The target was the protein with UniProt accession Q89AI5.

Target sequence: MLKTILAFDTSMSVCSISLLHKNRKYNIQKECRNNHTLYLLPMIHEILKKNHVSLNEINIIATSKGPGSFSGVRIALAVAQGISLGLNLPHVISLSTILIMAEQVWNNHKISKVLAIITVNKTSVYWIQYSRNFHGLWIKKSKAIILNLSKALEKILSLKKQWALVGNGWDKFPKNILKKIFITNITFPNSKYIISLISANSIYQKKEVLHKIIPIYLNER

Starting minibinder sequence: SDELQRLADRVEELKRKIEQLLSRIQEGEISPEIRDEIRQLVELIRDLLQELQRLGSPDLETLLSMVEILKVLIQTGEWSLEAQS

The two are predicted to dock like this:
């Protein structure tokens, strides 16, 4: 049976919707900044209408659960909950923002070592490292931690292998001392790579009960 | 003050109703009553959002955000139910 997957992400400043239908992939994205509520549902209507797909043909909903903005992550989860409610789809796939960006690195550069640095506030960043195995599974290679900028710089300088960088936190560091980092310019997730993750390994098809999904937030505001 | 607290209580009650509805559906309870409950929640959310917007207080920013999230949740639920009929 062919799967029809609706995937979306609003965790950061760019909102993206992706649709897999009859083995064809569609993607739209818009810069929504802090206006996630104004863009998400209209964009879902747009991708379905343009591709002649009815909402009831969707059998898989997938979205990001963060890390990301408080309102952006919650709006994405709320839309997933609402669609699942009306379509009697009691489960969704929820994936880390980090894995979505990591899979884009693999897709674009075939690099299997990813360092995510994401801005938390003016003086600190979120840090996590992943490595992709030959089965397409991303394995944590560090704990997820929040570091001040000086400790994050020390940790970058102590890296023994080259890592591809994702996230929006890299611009806080001088480029001339980041020789162990491959800068990818991937600063936000694109939901296109939610579908790529689901296709790469069946572990990413694990469905979660909607009200038990625990969001991951970057800002304590 | 007392008005802000009453609105916060209504937001929390609405949130609990929505969570209970989602739990019932995810446990397999699908019925015509579910559709009617969704429509009732849409109306309650619409009224509450108008009330919060009228007050315009910075202390209400969190409540406005929560109600907007609940509005999105219920509107997408209504939309998807209509798509099945």

None of these binders was made or assayed, and all structures and binding effects are predictions.

The first variant swapped binder Gln26 to Leu in helix 1 and Thr76 to Phe in helix 3. Predicted affinity for the target worsened. Neither this variant nor the starting design could be placed reliably on the target, so no contacts explained the loss. The starting design remained the template, the best design so far and the basis for the next swaps.

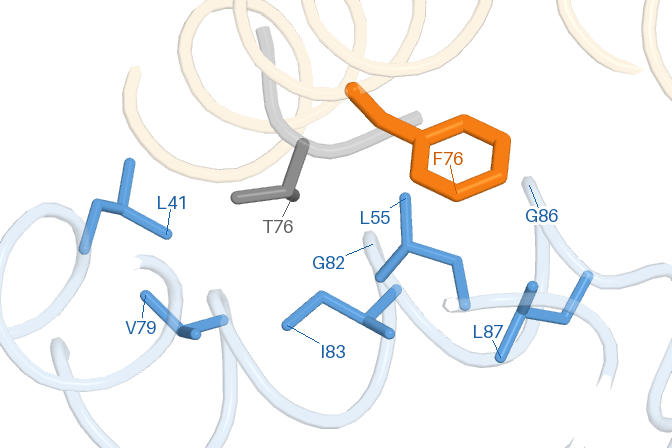
Binder Thr76 to Phe near target Leu41, Val79 and Gly82, with the old side chain gray, the new one orange and target residues blue. These views use one predicted model apiece and draw its polar contacts as dashes; some don't hold up in repeat predictions, and the text doesn't count them.

For Thr76 to Val with Trp79 to Tyr, both in helix 3, the computed binding outcome against the template was a loss. Valine kept threonine's branched shape without its hydroxyl, and tyrosine offered a smaller aromatic surface. The binding mode stayed unresolved, and both swaps were dropped.

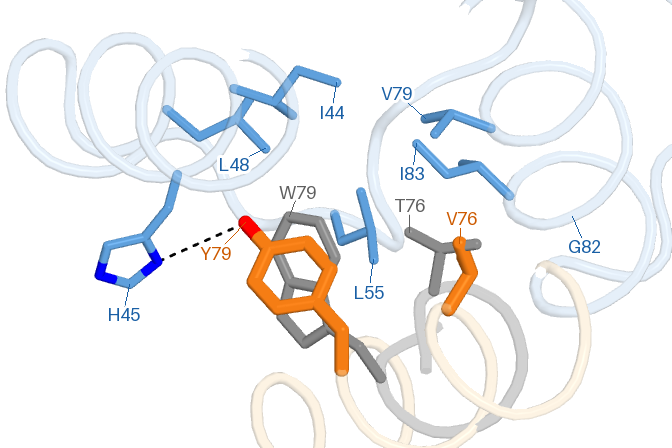
Binder Thr76 to Val and Trp79 to Tyr, with target Ile44, His45, Leu48 and Val79.

Relative to the template, Thr76 to Trp with Ser80 to Pro was predicted to bind worse. Again there was no dependable model of the complex. Added bulk or proline's disruption of helix 3 may have contributed, and neither swap was kept.

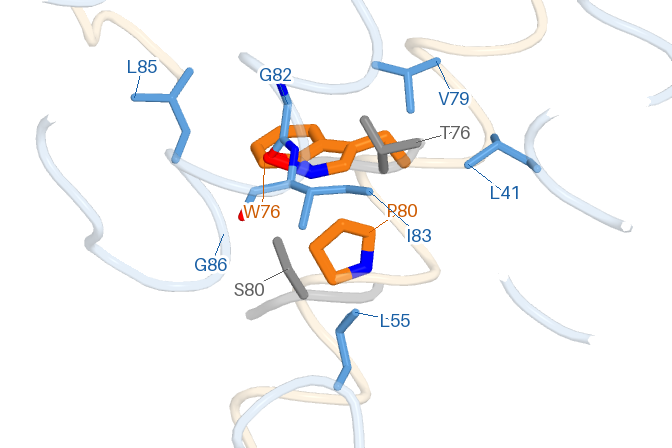
Binder Thr76 to Trp and Ser80 to Pro, with target Leu41, Gly82, Ile83 and Gly86.

The next variant combined Ser23 to Gln in helix 1 with Thr76 to Ala. Predicted affinity improved greatly, and the binder took up a well-defined position. Ala76 sat against target Leu41, Val79 and Gly82, whereas Gln23 only grazed target His211. A methyl group plausibly let helix 3 lie close to the target helix at Gly82, although this variant alone could not separate the two swaps. It became the template.

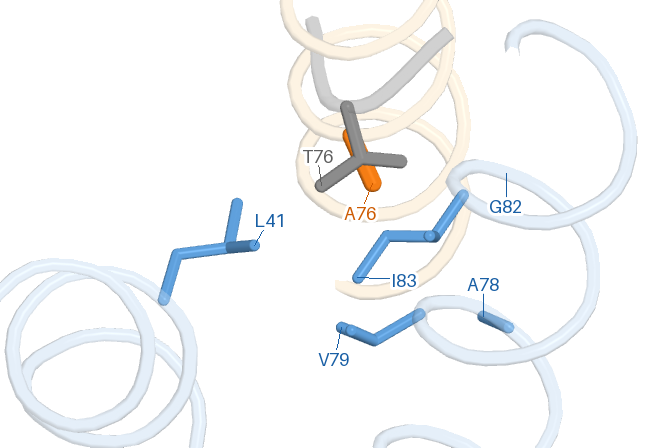
Binder Thr76 to Ala among target Leu41, Ala78, Val79, Gly82 and Ile83.

Against this template, the modelled binding outcome for Gln26 to Met was a loss. Glutamine had rested on target loop residues Pro90 and Val209, while methionine kept only Pro90. Contacts from binder Lys15 to target Ile216 and binder Leu73 to target Gly82 also disappeared, suggesting that the binder had shifted. The swap was discarded.

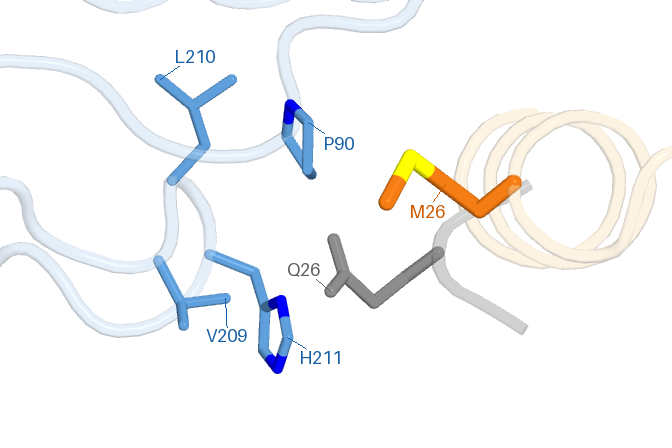
Binder Gln26 to Met beside target Pro90 and Val209.

Compared with the template, reverting Gln23 to Ser was expected to leave binding about the same. The faint contact with target His211 vanished, as did that between binder Lys15 and target Ile216, at little apparent cost. This pointed to Ala76 as the source of the earlier large gain. The template retained Gln23.

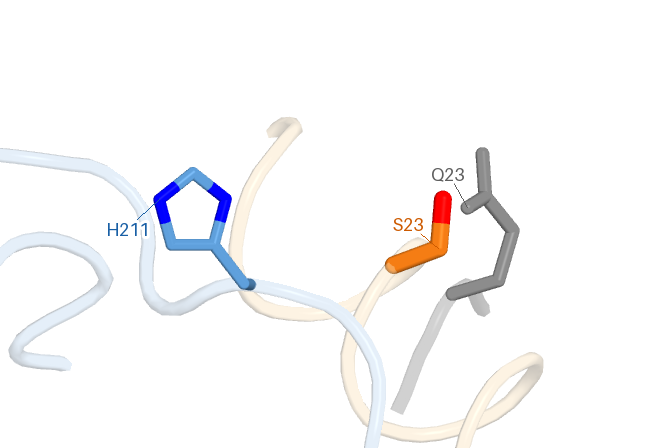
Binder Gln23 to Ser beside target His211.

Gln26 to Gly was tried next. Computed affinity worsened sharply. Glycine lost target Val209 and scarcely reached Pro90. Binder Ile30 gained a contact with target Asn88, but binder Lys15 and Leu73 parted from target Ile216 and Gly82, respectively. Glycine's backbone flexibility may have destabilized this end of helix 1, and the swap was not retained.

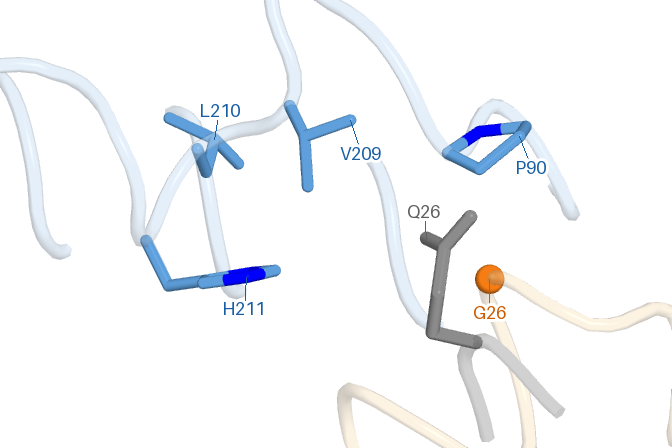
Binder Gln26 to Gly, with target Pro90, Val209, Leu210 and His211.

The predicted binding outcome for Gln26 to Ala, with the template as the comparison, was a gain. Alanine only brushed target Pro90, Val209 and His211, where glutamine had packed against the first two, so the contacts did not explain the improvement. Given the losses with methionine and glycine, the position probably suited a residue that was both small and helix-favoring. Ala26 entered the template.

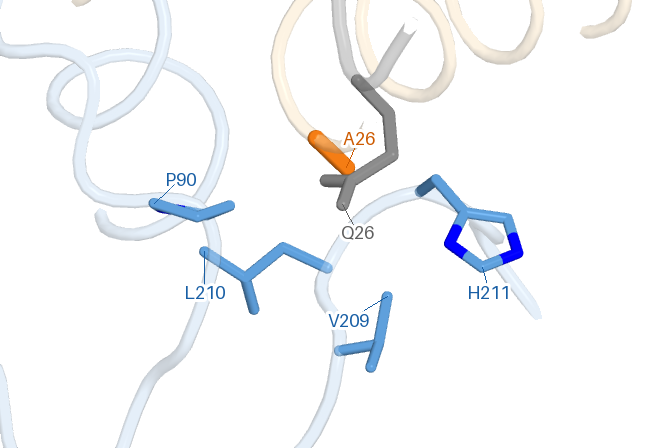
Binder Gln26 to Ala, with target Pro90, Val209, Leu210 and His211.

Relative to the updated template, Leu22 to His with Ser80 to Phe was predicted to bind far worse. In helix 1, Leu22 had lain against target Gln81, Leu85, His211 and Ile213. In helix 3, Ser80 had hydrogen-bonded to the backbone of target Gly82, Ile83 and Gly86 and fitted against Ile83, Gly86 and Leu87. The variant had no reliable bound position. Either a polar ring in leucine's place or a bulky ring against the target backbone could have been responsible, and both were dropped.

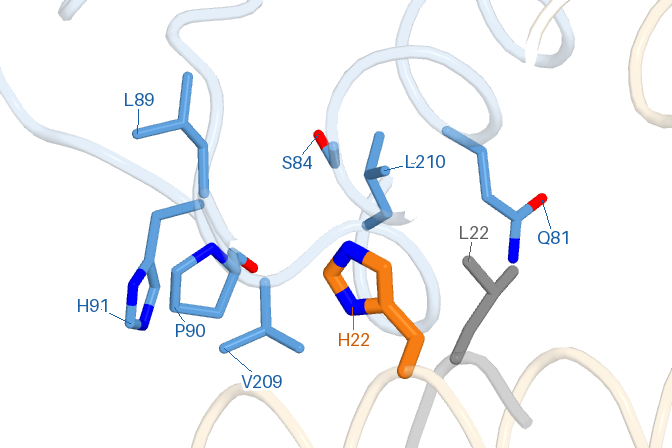
Binder Leu22 to His, with target Gln81, Ser84, Pro90 and Leu210.

Another variant paired Met66 to Trp with Ser80 to Tyr, both in helix 3. Modelled affinity fell steeply, and the binder's placement again became uncertain. Met66 had made only a glancing contact with target Tyr217, whereas Ser80 had been tucked against the target backbone. A second large loss with an aromatic residue at position 80 suggested crowding there, though Trp66 could not be excluded as a cause. The template was unchanged.

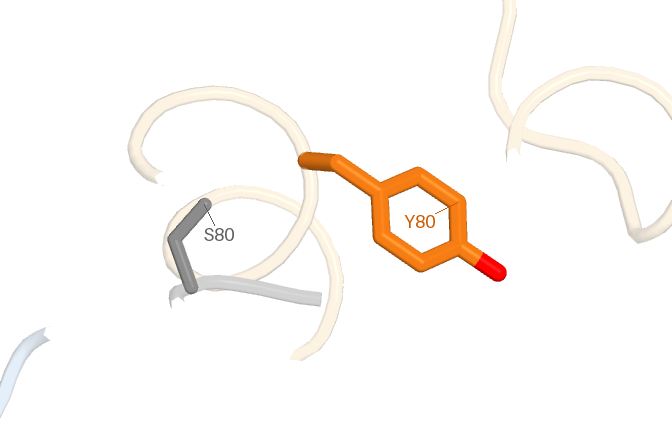
Binder Ser80 to Tyr, with the old binder overlaid on the new pose and no target residue near enough to draw.

For Val72 to Ile with Gln75 to Leu in helix 3, the computed binding outcome against the template was a loss. Valine had contacted target Thr37, Leu41 and Ile75; isoleucine kept the first two but exchanged Ile75 for Val79. Binder position 75 stayed at the fringe of target Leu41. Elsewhere, binder Ala26 settled onto target Pro90, but binder Glu19 and Ile69 lost target Ile213 and Ile75, respectively, and binder Lys15 approached target Arg74. Disturbed packing and repulsion between those positive charges may have outweighed the added hydrophobicity. Neither swap was kept.

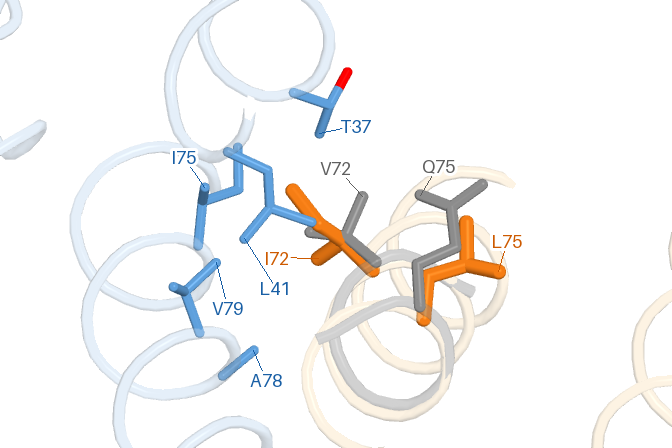
Binder Val72 to Ile and Gln75 to Leu, with target Thr37, Leu41, Ile75 and Val79.

Relative to the template, Met66 to Glu with Ser80 to Ala was expected to bind better. Position 66 traded a light contact with target Tyr217 for one with Arg74, whose charge complemented glutamate's. Ala80 gave up serine's hydrogen bonds but remained against target Ile83, Gly86 and Leu87. Binder Leu22 and Ile25 gained target Leu210, and binder Gln84 formed a hydrogen bond to the backbone of target Leu87, while binder Glu19 lost target Ile213. Charge attraction, alanine's fit to a nonpolar surface, or both may have helped. The two swaps were carried forward together.

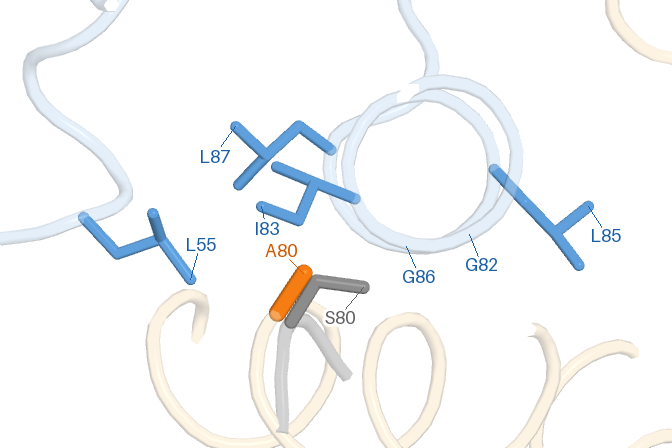
Binder Ser80 to Ala, with target Gly82, Ile83, Gly86 and Leu87.

Glu19 to Leu in helix 1 was then combined with Trp79 to Leu. Predicted affinity was roughly maintained. Either residue at position 19 only skimmed target His211. Trp79 had spanned target Leu41, Ile44, His45, Leu48 and Leu55, while leucine reached only Leu55. Binder Ala76 lost target Leu41 and the Gln84 hydrogen bond disappeared, although binder Ile38 gained target Leu85. The contacts did not explain why so much lost packing cost so little. The template kept Glu19 and Trp79.

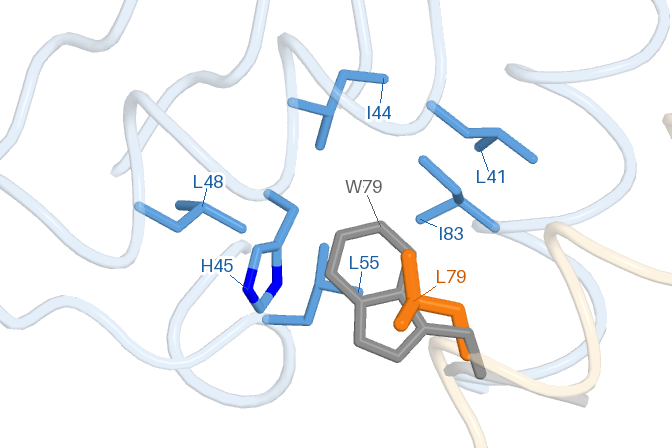
Binder Trp79 to Leu, with target Leu41, Ile44, His45, Leu48 and Leu55.

The modelled binding outcome for Leu81 to Gln in helix 3, set against the template, was essentially neutral. Leucine had hardly reached target Gly86, whereas glutamine lay against it and hydrogen-bonded to its backbone. Binder Ile38 also met target Leu85. The new hydrogen bond may merely have replaced one to water, and the swap was not adopted.

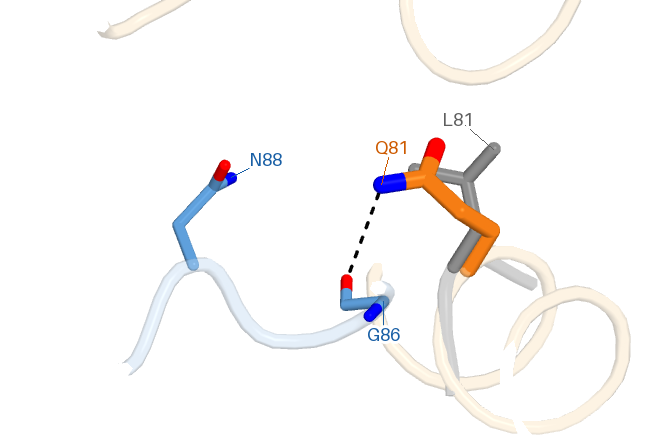
Binder Leu81 to Gln beside target Gly86 and Asn88.

The best design overall carried Ser23 to Gln, Gln26 to Ala, Met66 to Glu, Thr76 to Ala and Ser80 to Ala. It had a confidently modelled interface and was predicted to bind far better than the starting design.

Final sequence: SDELQRLADRVEELKRKIEQLLQRIAEGEISPEIRDEIRQLVELIRDLLQELQRLGSPDLETLLSEVEILKVLIQAGEWALEAQS

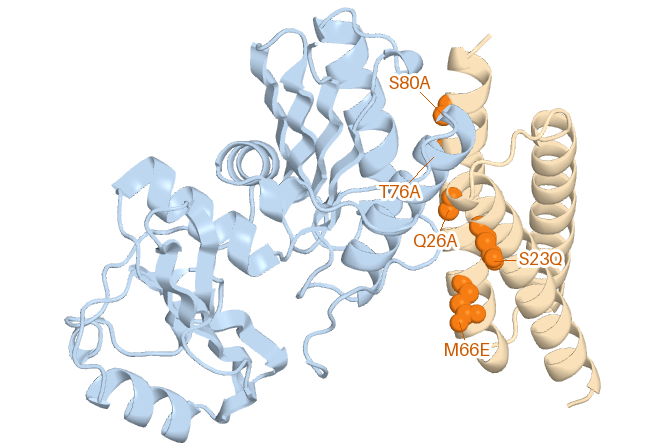
The final complex, with the target pale blue, the binder pale orange and side chains that differ from the start as orange spheres.

Taken together, the predictions favored small binder residues where helix 3 met the target helix around Gly82 and Gly86. The evidence was strongest for Ala76, next to the backbone hydrogen bond from binder Gly77 to target Gly82. Position 80 accommodated alanine or serine, with alanine preferred when paired with Glu66 near target Arg74. In helix 1, alanine was also the best residue tried at position 26.

Hydrophobic side chains carried much of the surrounding interface. Binder Leu21, Leu22 and Ile25 gathered around target Leu85, binder Ile69 and Val72 met target Ile75, and binder Leu73 lay over target Ala78, Gln81 and Gly82. Binder Trp79 covered the patch from target Leu41 to Leu55, although a variant with leucine there fared similarly. Binder Ala83 and Gln84 added hydrogen bonds to target Asn56 and Leu87, respectively, while extra contacts at binder positions 23 and 81 brought no clear predicted benefit. The predictions disfavored glycine or methionine at 26 and residues larger than alanine at 76. On the evidence of paired swaps only, they also argued against aromatic residues or proline at 80, histidine at 22, and Ile72 combined with Leu75.